# Side-chain swaps in a minibinder against a Bacteroides glycosyltransferase

The target is a glycosyltransferase family 4 protein from Bacteroides.

Target sequence: MKEVEITLVVMGDVKNPHTWSGTPYNIYRELIKKGVRVNCINENELISPLEKKIVRCLNKFGIIADLDRSPLFYHSIAKRLQIKLNEINVKNVLFISSHCLDDSCDERKKYYLYVDAVKRPVVEAGRYNRIKRFFIKLSLPKYEKRDRMSYAHMSEVFSLNDWTRQYLIDSYKIPAEKITTVNCGVNLEPYYGEKNYDDNLLLIVLRKGTEYYKGLLLLIDAFDIVKEKVSNAKLAIVGTDEVRSQEGVTYYHNKSRETTVELFKRCTLYTMPALAEPNGTTYVEALANKAPIVGLNKFSAPEFSRYGKYGFMASEATPQSVADVIIEALSDKERLKRMGEEGQQFVMKTFTWEVVCQKMLDSMVLE

Starting minibinder sequence: MSRKLSPAEREARIKALGALLFDVADQLDDNPNADDDRIDEIVDEIAEKYDVPTSDVRAIVDLIREARR

Predicted structure:
Amino acid sequence: MKEVEITLVVMGDVKNPHTWSGTPYNIYRELIKKGVRVNCINENELISPLEKKIVRCLNKFGIIADLDRSPLFYHSIAKRLQIKLNEINVKNVLFISSHCLDDSCDERKKYYLYVDAVKRPVVEAGRYNRIKRFFIKLSLPKYEKRDRMSYAHMSEVFSLNDWTRQYLIDSYKIPAEKITTVNCGVNLEPYYGEKNYDDNLLLIVLRKGTEYYKGLLLLIDAFDIVKEKVSNAKLAIVGTDEVRSQEGVTYYHNKSRETTVELFKRCTLYTMPALAEPNGTTYVEALANKAPIVGLNKFSAPEFSRYGKYGFMASEATPQSVADVIIEALSDKERLKRMGEEGQQFVMKTFTWEVVCQKMLDSMVLE
Amino acid sequence: MSRKLSPAEREARIKALGALLFDVADQLDDNPNADDDRIDEIVDEIAEKYDVPTSDVRAIVDLIREARR
């Protein structure tokens, strides 16, 4: 039986379960469990201290200079990566999200990419001061040019969802046969017990800095409308600071794993009316915990709801439209229970790291 | 005695600096084996484009090349 060997390349420590919410760690562990020999490269260690200092200084002034795919340092990092890859001397290379790969790469290797999002839709949905908007306009085409160059060297690209796959086909002109949807896995412990849908607890989980494009401002305005019609409604907001004081709204500033797991277990609905959400992993976590999802009818939310089967999609990005679908959802608890149970069955059958990693391994020609 | 920049003047300078830095990076990427003469040409071209002293552009070029080592 032939031994399979892969080098994982990640911006961060793969073996740290906090890196990228645990996705690299879970892929790593699942590959090991499947008998793959796994080597790890942390791209952050390929960035010189001076390069890091320059990038941090520029970012303070609003000059966008990301560490990965940097306008200033992309090719120097790509060169150092090739030196490291040659030292390890393993044929198969799997990038997780970050990929500093250029035309100087060793073409005797097979390069693969697990991609969870692309930058333009999220960046365009954000709010920025004039300096940042200027550098977004200047840097984003350069970023996309480097992505296209990198994708040209990939043997296969694995997308987190169908939305991202189609976006890469349409916008980056990647051949459809080169990109495969493999989904994501559940990172948090799912709750299999009986859920109480009468508490009318709404949940959103996000990170500081993502509030606007993930629809938090839209949601808190919608919640005032919901509260007028559903007097016991509550909203839990994880991962950011208080925007304003509202009756029934609780902010959980520190995003601890234990708090997040407990809130997914308790919530009646997961409510993220995101203006741009190419990823959508928290929709999967919600369904894994029998919580139907609420989103906008755009990006990944319709796909994860299975077009209304496990969730509710607001037709417009307005407080009234979002509130209307939440009120409708809360009005029929038997429906919510059925949606939650069926959604969990769907997610736990399809969105496991075992299934994801098996799809990637099947696509890689290991023999 | 330097004059304090208005917010608009400061914004314009930050924009010019960042654009210059991206151009330096691009020129160095396009010329990975540049000798001293080619580096001098790059410095002169960028200094003319942004209307800045050649000594300032050379300092930036030297910084980026050192950082990339």
């Amino acid at each position: 039986m032939k031994e399979v060997e892969i080098t994982l390349v990640v911006m961060g420590d793969v073996k740290n379960p906090h890196t990228w919410s645990g996705t690299p760690y879970n892929i790593y562990r699942e590959l090991i469990k499947k008998g793959v020999r796994v080597n790890c490269i942390n791209e952050n260690e390929l960035i010189s201290p001076l390069e890091k200092k320059i990038v941090r200084c520029l970012n303070k002034f609003g000059i966008i200079a990301d560490l990965d795919r940097s306008p200033l340092f992309y090719h120097s990092i790509a060169k150092r990566l090739q030196i490291k890859l040659n030292e390890i001397n393993v044929k198969n290379v799997l990038f997780i999200s970050s990929h500093c790969l250029d035309d100087s790469c060793d073409e005797r290797k097979k390069y693969y990419l697990y991609v969870d999002a692309v930058k333009r839709p999220v960046v365009e949905a954000g709010r920025y001061n004039r300096i940042k908007r200027f550098f977004i306009k200047l840097s984003l085409p350069k970023y996309e040019k480097r992505d296209r160059m990198s994708y040209a060297h990939m043997s296969e690209v694995f997308s987190l969802n169908d939305w991202t796959r189609q976006y890469l086909i349409d916008s980056y002109k990647i051949p459809a046969e080169k990109i495969t949807t493999v989904n994501c896995g559940v990172n948090l412990e799912p709750y299999y017990g009986e859920k109480n849908y009468d508490d009318n607890l709404l949940l959103i989980v996000l990170r500081k800095g993502t509030e606007y494009y993930k629809g938090l401002l839209l949601l808190i305005d919608a919640f005032d409308i919901v509260k007028e019609k559903v007097s016991n409604a509550k909203l839990a907001i994880v991962g950011t600071d208080e925007v304003r004081s509202q009756e029934g709204v609780t902010y959980y500033h520190n995003k601890s794993r234990e708090t997040t797991v407990e809130l997914f277990k308790r919530c009646t609905l997961y409510t993220m009316p995101a203006l741009a959400e190419p990823n959508g992993t928290t929709y999967v976590e919600a369904l894994a915990n029998k919580a139907p999802i609420v989103g906008l009818n755009k990006f990944s939310a319709p796909e994860f709801s299975r077009y209304g089967k496990y969730g509710f999609m607001a037709s417009e990005a307005t407080p009234q439209s979002v509130a209307d679908v939440i009120i409708e959802a809360l009005s029929d608890k038997e429906r919510l229970k059925r949606m939650g149970e069926e959604g969990q069955q769907f997610v736990m059958k399809t969105f496991t790291w075992e299934v994801v990693c098996q799809k990637m391994l099947d696509s890689m020609v290991l023999e | 005695m330097s004059r304090k920049l208005s917010p608009a003047e400061r914004e314009a300078r930050i924009k010019a600096l960042g654009a210059l830095l991206f151009d330096v990076a691009d020129q160095l990427d396009d010329n990975p084996n540049a000798d001293d003469d080619r580096i001098d040409e790059i410095v002169d071209e960028i200094a003319e484009k942004y209307d800045v002293p050649t000594s300032d552009v050379r300092a930036i070029v030297d910084l980026i090349r050192e950082a990339r080592r």

All structures and binding effects are computed predictions, not measurements.

## Round 1

The binder receives three swaps: F to Y at position 22, E to D at 66 and R to V at 68. F22 sits among target I63, P71, L72, F135, L138, S139 and K142, and E66 touches target L50. R68 lies against target F73 and S76 and hydrogen-bonds with L72 and R80.

Bearing these swaps, the binder is predicted to bind far less strongly. No reliable pose emerges. Losing the arginine's contacts is a plausible cause, but the swaps are not separated here.

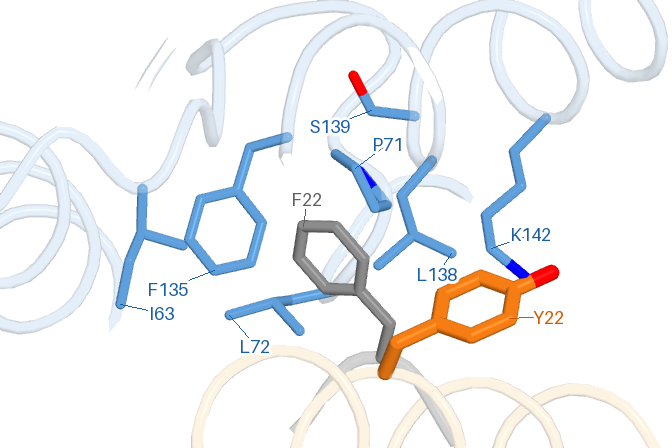
F to Y at position 22, overlaid on the earlier pose, with the old side chain gray, the new one orange and target residues including P71, F135 and L138 blue. In every panel, a dashed line is a polar contact in that particular model; the text goes by what most predictions agree on, which may be fewer bonds.

## Round 2

The swap is L to A at position 63, where the binder's third helix meets target L50 and I54. Its effect is to lower predicted affinity. Alanine only grazes L50, and binder F22 loses contact with target L72. A methyl group is probably too short to cover this hydrophobic patch.

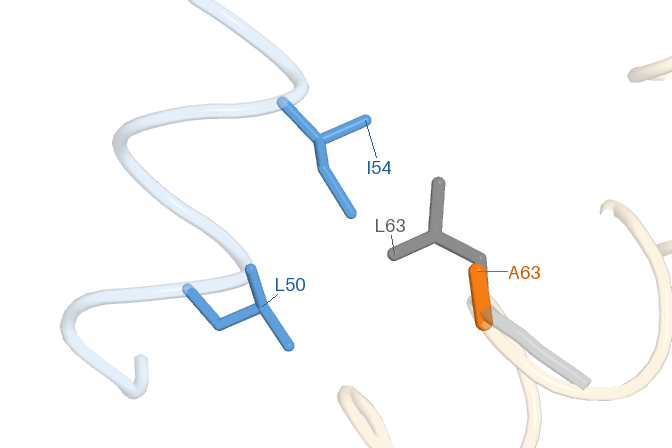
L to A at position 63, with target L50 and I54.

## Round 3

This round combines A to G at position 19, D to L at 29 and L to M at 63. Binder A19 brushes target F135 and L138, D29 touches target H75, and L63 covers target L50 and I54.

If these swaps go ahead, the running best is expected to remain much the better binder. The variant cannot be placed with confidence. Glycine may loosen the first helix and leucine may suit a polar site poorly, though neither is tested alone.

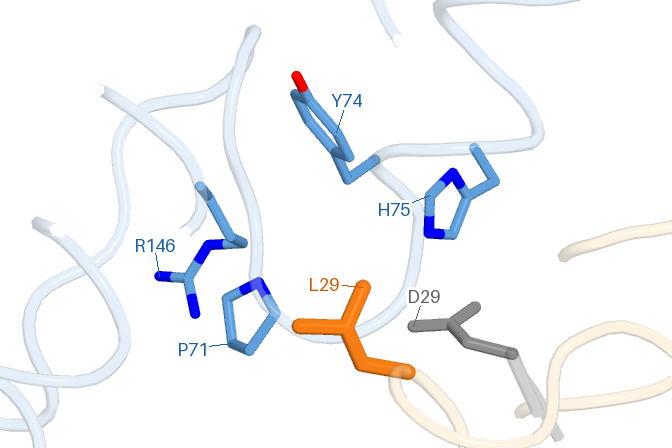
D to L at position 29, with target P71, Y74, H75 and R146.

## Round 4

The swaps are I to W at position 14, R to H at 68 and R to Y at 69. Binder I14 nestles against target F61, I63 and I131. Both arginines hydrogen-bond through their backbones to target R80, and R68 also engages target L72, F73 and S76.

The combination greatly weakens predicted binding, leaving no dependable pose. Tryptophan may crowd its site, or histidine may lack arginine's reach.

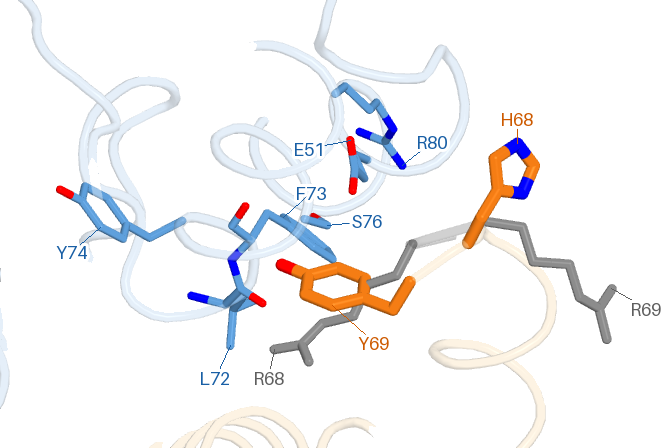
R to H at position 68 and R to Y at 69, overlaid on the earlier pose near target L72, F73, S76 and R80.

## Round 5

The binder takes R to E at position 3, L to F at 17 and I to L at 64. Neither R3, in a loop, nor L17, in the first helix, contacts the target consistently, while binder I64 just reaches target F73.

Evaluated for their effect on binding, the swaps are predicted to be favorable, and all three enter the running best. F17 now meets target I63, L64 rests on target F73, and binder L21 gains target L72. E3 makes no lasting contact. Broader hydrophobic coverage probably explains the gain, but no single swap can be credited.

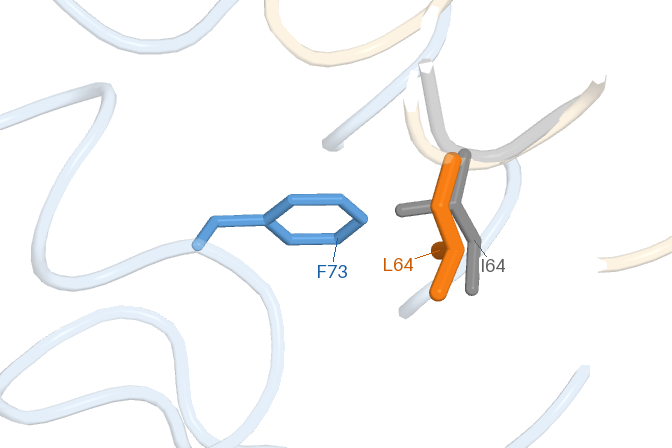
I to L at position 64, with target F73.

## Round 6

The swap is D to I at position 26, a first-helix residue that forms a salt bridge with target K142. Predicted binding is sharply down against the running best.

Isoleucine touches target P71 and K142 but cannot pair with the lysine's charge. Other contacts shift: binder I14, L21 and F22 lose target I63, L72 and P71, respectively, while F22 gains target S139 and binder D29 gains target L72 and F73. The new packing apparently cannot replace the charge pair, which may help position the helix.

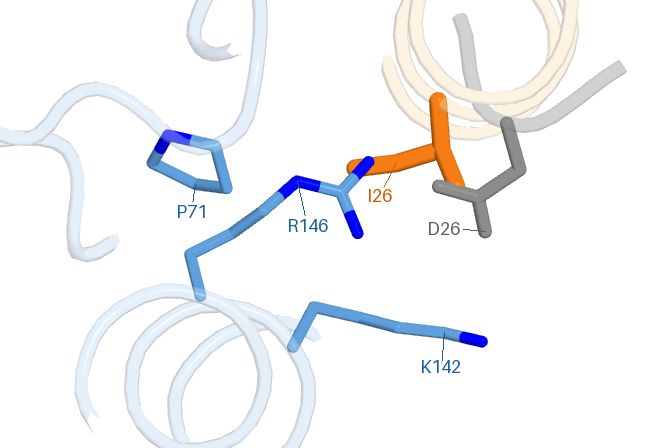
D to I at position 26, with target P71, K142 and R146.

## Round 7

The swap is K to F at position 15, where the first helix touches target F134. Bearing it, the binder is predicted to bind less strongly.

The ring reaches target R130, I131, F134 and F135, but binder E11 stops packing against R130, its salt-bridge partner. Disturbing that neighbor may cost more than the aromatic contacts return.

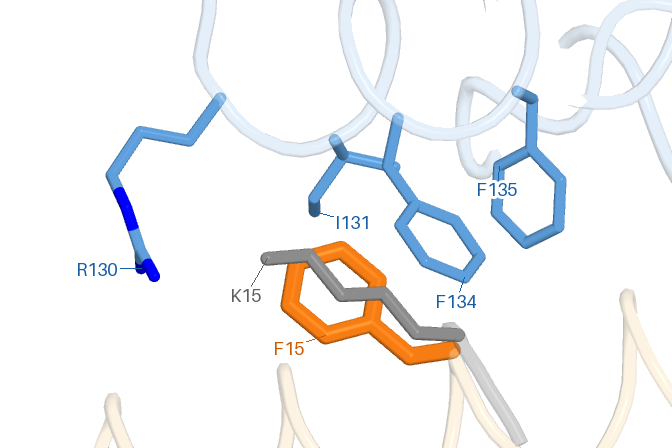
K to F at position 15, with target R130, I131, F134 and F135.

## Round 8

This round combines E to Y at position 11, A to V at 67 and R to E at 68. Binder E11 pairs with target R130 and touches I131. Binder A67 lies against target L50 and F73, its backbone hydrogen-bonded to S48 and R80. Binder R68 engages target L72, F73, S76 and R80.

Together, the swaps lower predicted affinity severely, and the modelled placement is uncertain. A lost salt bridge, a branched side chain at 67 and a reversed charge at 68 could each contribute.

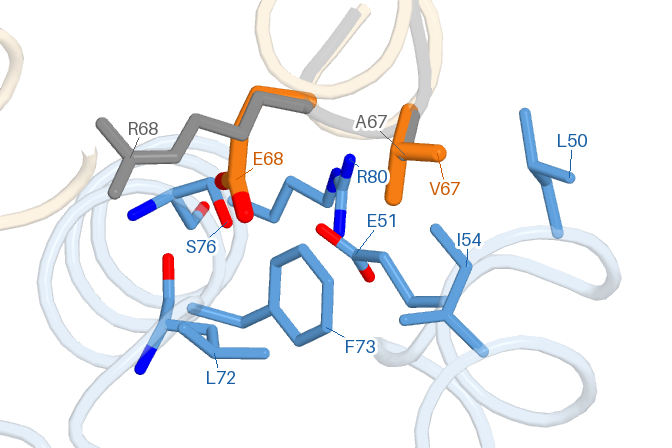
A to V at position 67 and R to E at 68, overlaid on the earlier pose near target L50, L72, F73 and R80.

## Round 9

The swap is L to N at position 21, a first-helix residue in contact with target L58 and L72. If it goes ahead, the running best is predicted to be the better binder by far.

No convincing complex results. Asparagine would put a polar amide against leucine side chains that offer no hydrogen bonds, which likely makes burial costly.

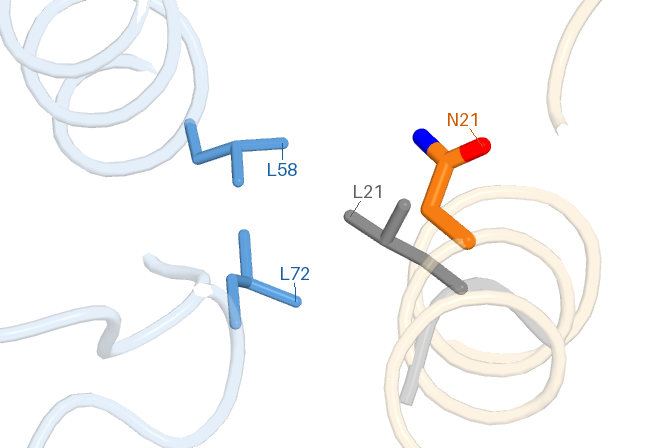
L to N at position 21, overlaid on the earlier pose beside target L58 and L72.

## Round 10

Three binder leucines change: L to I at position 21, L to M at 63 and L to E at 64. The first touches target L58 and L72, the second target L50 and I54, and the third target F73.

The set greatly weakens predicted binding and yields no trustworthy pose. A charge beside F73 is a plausible liability, although the altered shapes at 21 and 63 may also matter.

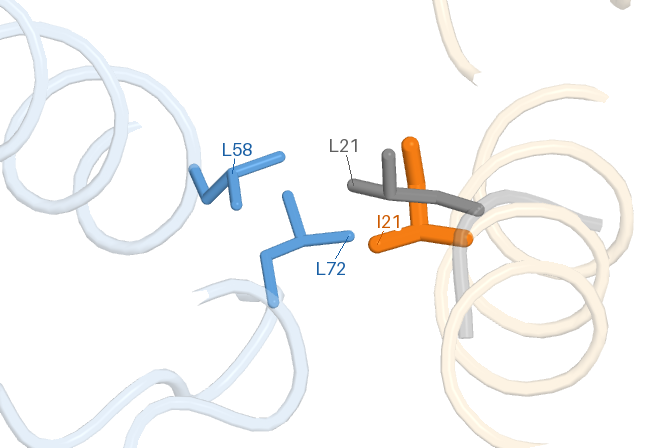
L to I at position 21, with target L58 and L72.

## Round 11

The swap is A to Y at position 67, near the end of the third helix. The alanine touches target L50 and F73 and makes backbone hydrogen bonds to target S48 and R80.

The computed verdict on binding is strongly unfavorable, with no well-defined pose. The backbone approaches the target closely here, probably leaving too little room for a larger side chain.

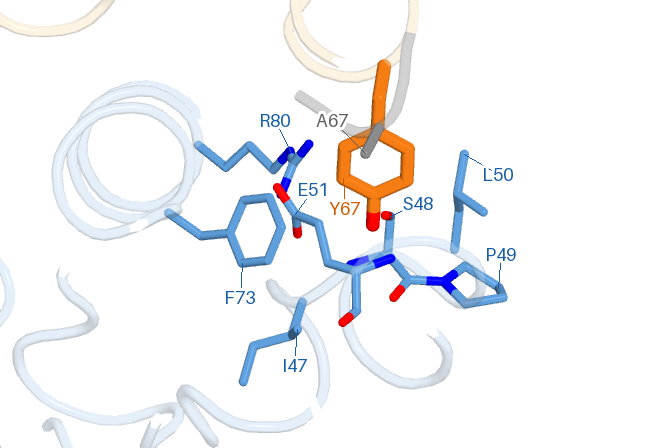
A to Y at position 67, overlaid on the earlier pose near target S48, L50, F73 and R80.

## Round 12

The swap is A to P at position 67, replacing the same alanine beside target S48, L50, F73 and R80. Predicted binding is far down against the running best.

The binder's placement is again unresolved. Besides adding bulk, proline lacks an amide hydrogen and may distort the helical turn that presents the backbone to the target.

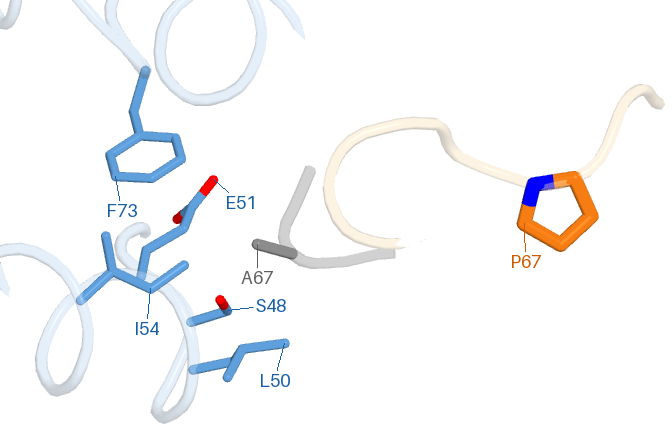
A to P at position 67, overlaid on the earlier pose near target S48, L50 and F73.

## Round 13

The swap is F to Y at position 22, this time alone. In the running best, F22 contacts target I63, P71, L72, F135, L138 and K142. Bearing tyrosine, the binder is predicted to bind more strongly and becomes the running best.

Y22 hydrogen-bonds to the backbone of target I64 and gains S139, giving up I63 and L72 while keeping the other contacts. Its hydroxyl likely supplies a polar anchor while the ring stays packed. This suggests that the loss in round 1 comes from the accompanying swaps, although the parent design also differs.

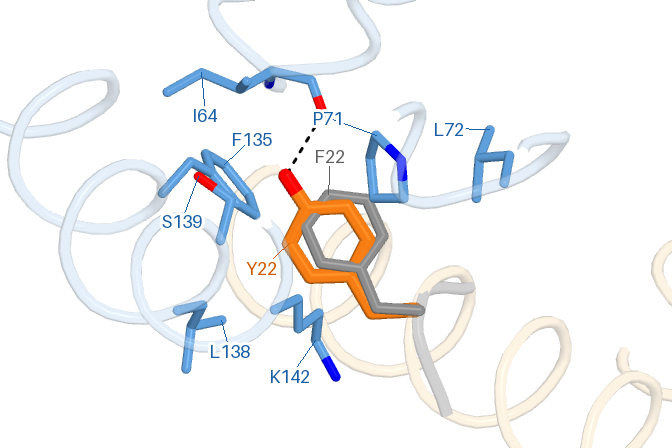
F to Y at position 22, with target residues including I64, P71, F135, L138 and S139.

## Round 14

The swaps are A to G at position 12, D to A at 36 and R to Q at 69. Binder A12 and D36, in the first and second helices, have no persistent target contact, while R69 hydrogen-bonds through its backbone to target R80.

The swaps leave predicted affinity about unchanged and are not carried forward. G12 and A36 likewise make no regular contact, and Q69 keeps the bond to R80, presumably because it does not require the arginine side chain.

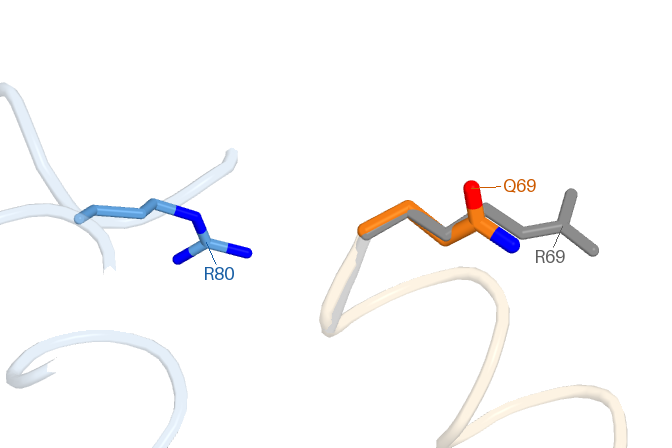
R to Q at position 69, with target R80.

## Final design and target preferences

The best design overall comes from round 13 and is predicted to bind far better than the start, with a confidently modelled interface. It carries R to E at position 3, L to F at 17, F to Y at 22 and I to L at 64.

Final sequence: MSEKLSPAEREARIKAFGALLYDVADQLDDNPNADDDRIDEIVDEIAEKYDVPTSDVRAIVDLLREARR

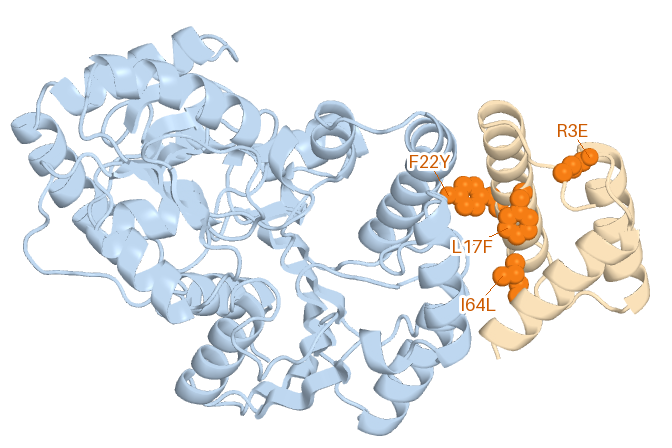
The final complex, with the target pale blue, the binder pale orange and side chains that differ from the start as orange spheres.

The predictions favor a hydrophobic face built from the binder's first and third helices. In the first, I14, F17 and L21 together cover target L58, F61, I63, L72 and I131, while tyrosine at 22 combines ring packing with a hydrogen bond to the target backbone. In the third, leucines at 63 and 64 cover target L50, I54 and F73, although F17 and L64 are supported only as part of a joint change.

Around this face, the models favor acidic residues opposite basic ones: binder E11 pairs with target R130, D26 with target K142 and, in the final design, D29 with target R146. Only D26 is tested alone. Near the binder's C terminus, they favor a small alanine at 67 and, less certainly, arginine at 68, while position 69 tolerates glutamine.

The predictions argue against a polar residue at 21, a shortened side chain at 63, and bulk or proline at 67. They also disfavor phenylalanine at 15 and isoleucine at 26, where added hydrophobic contact appears to come at the expense of a charged pair.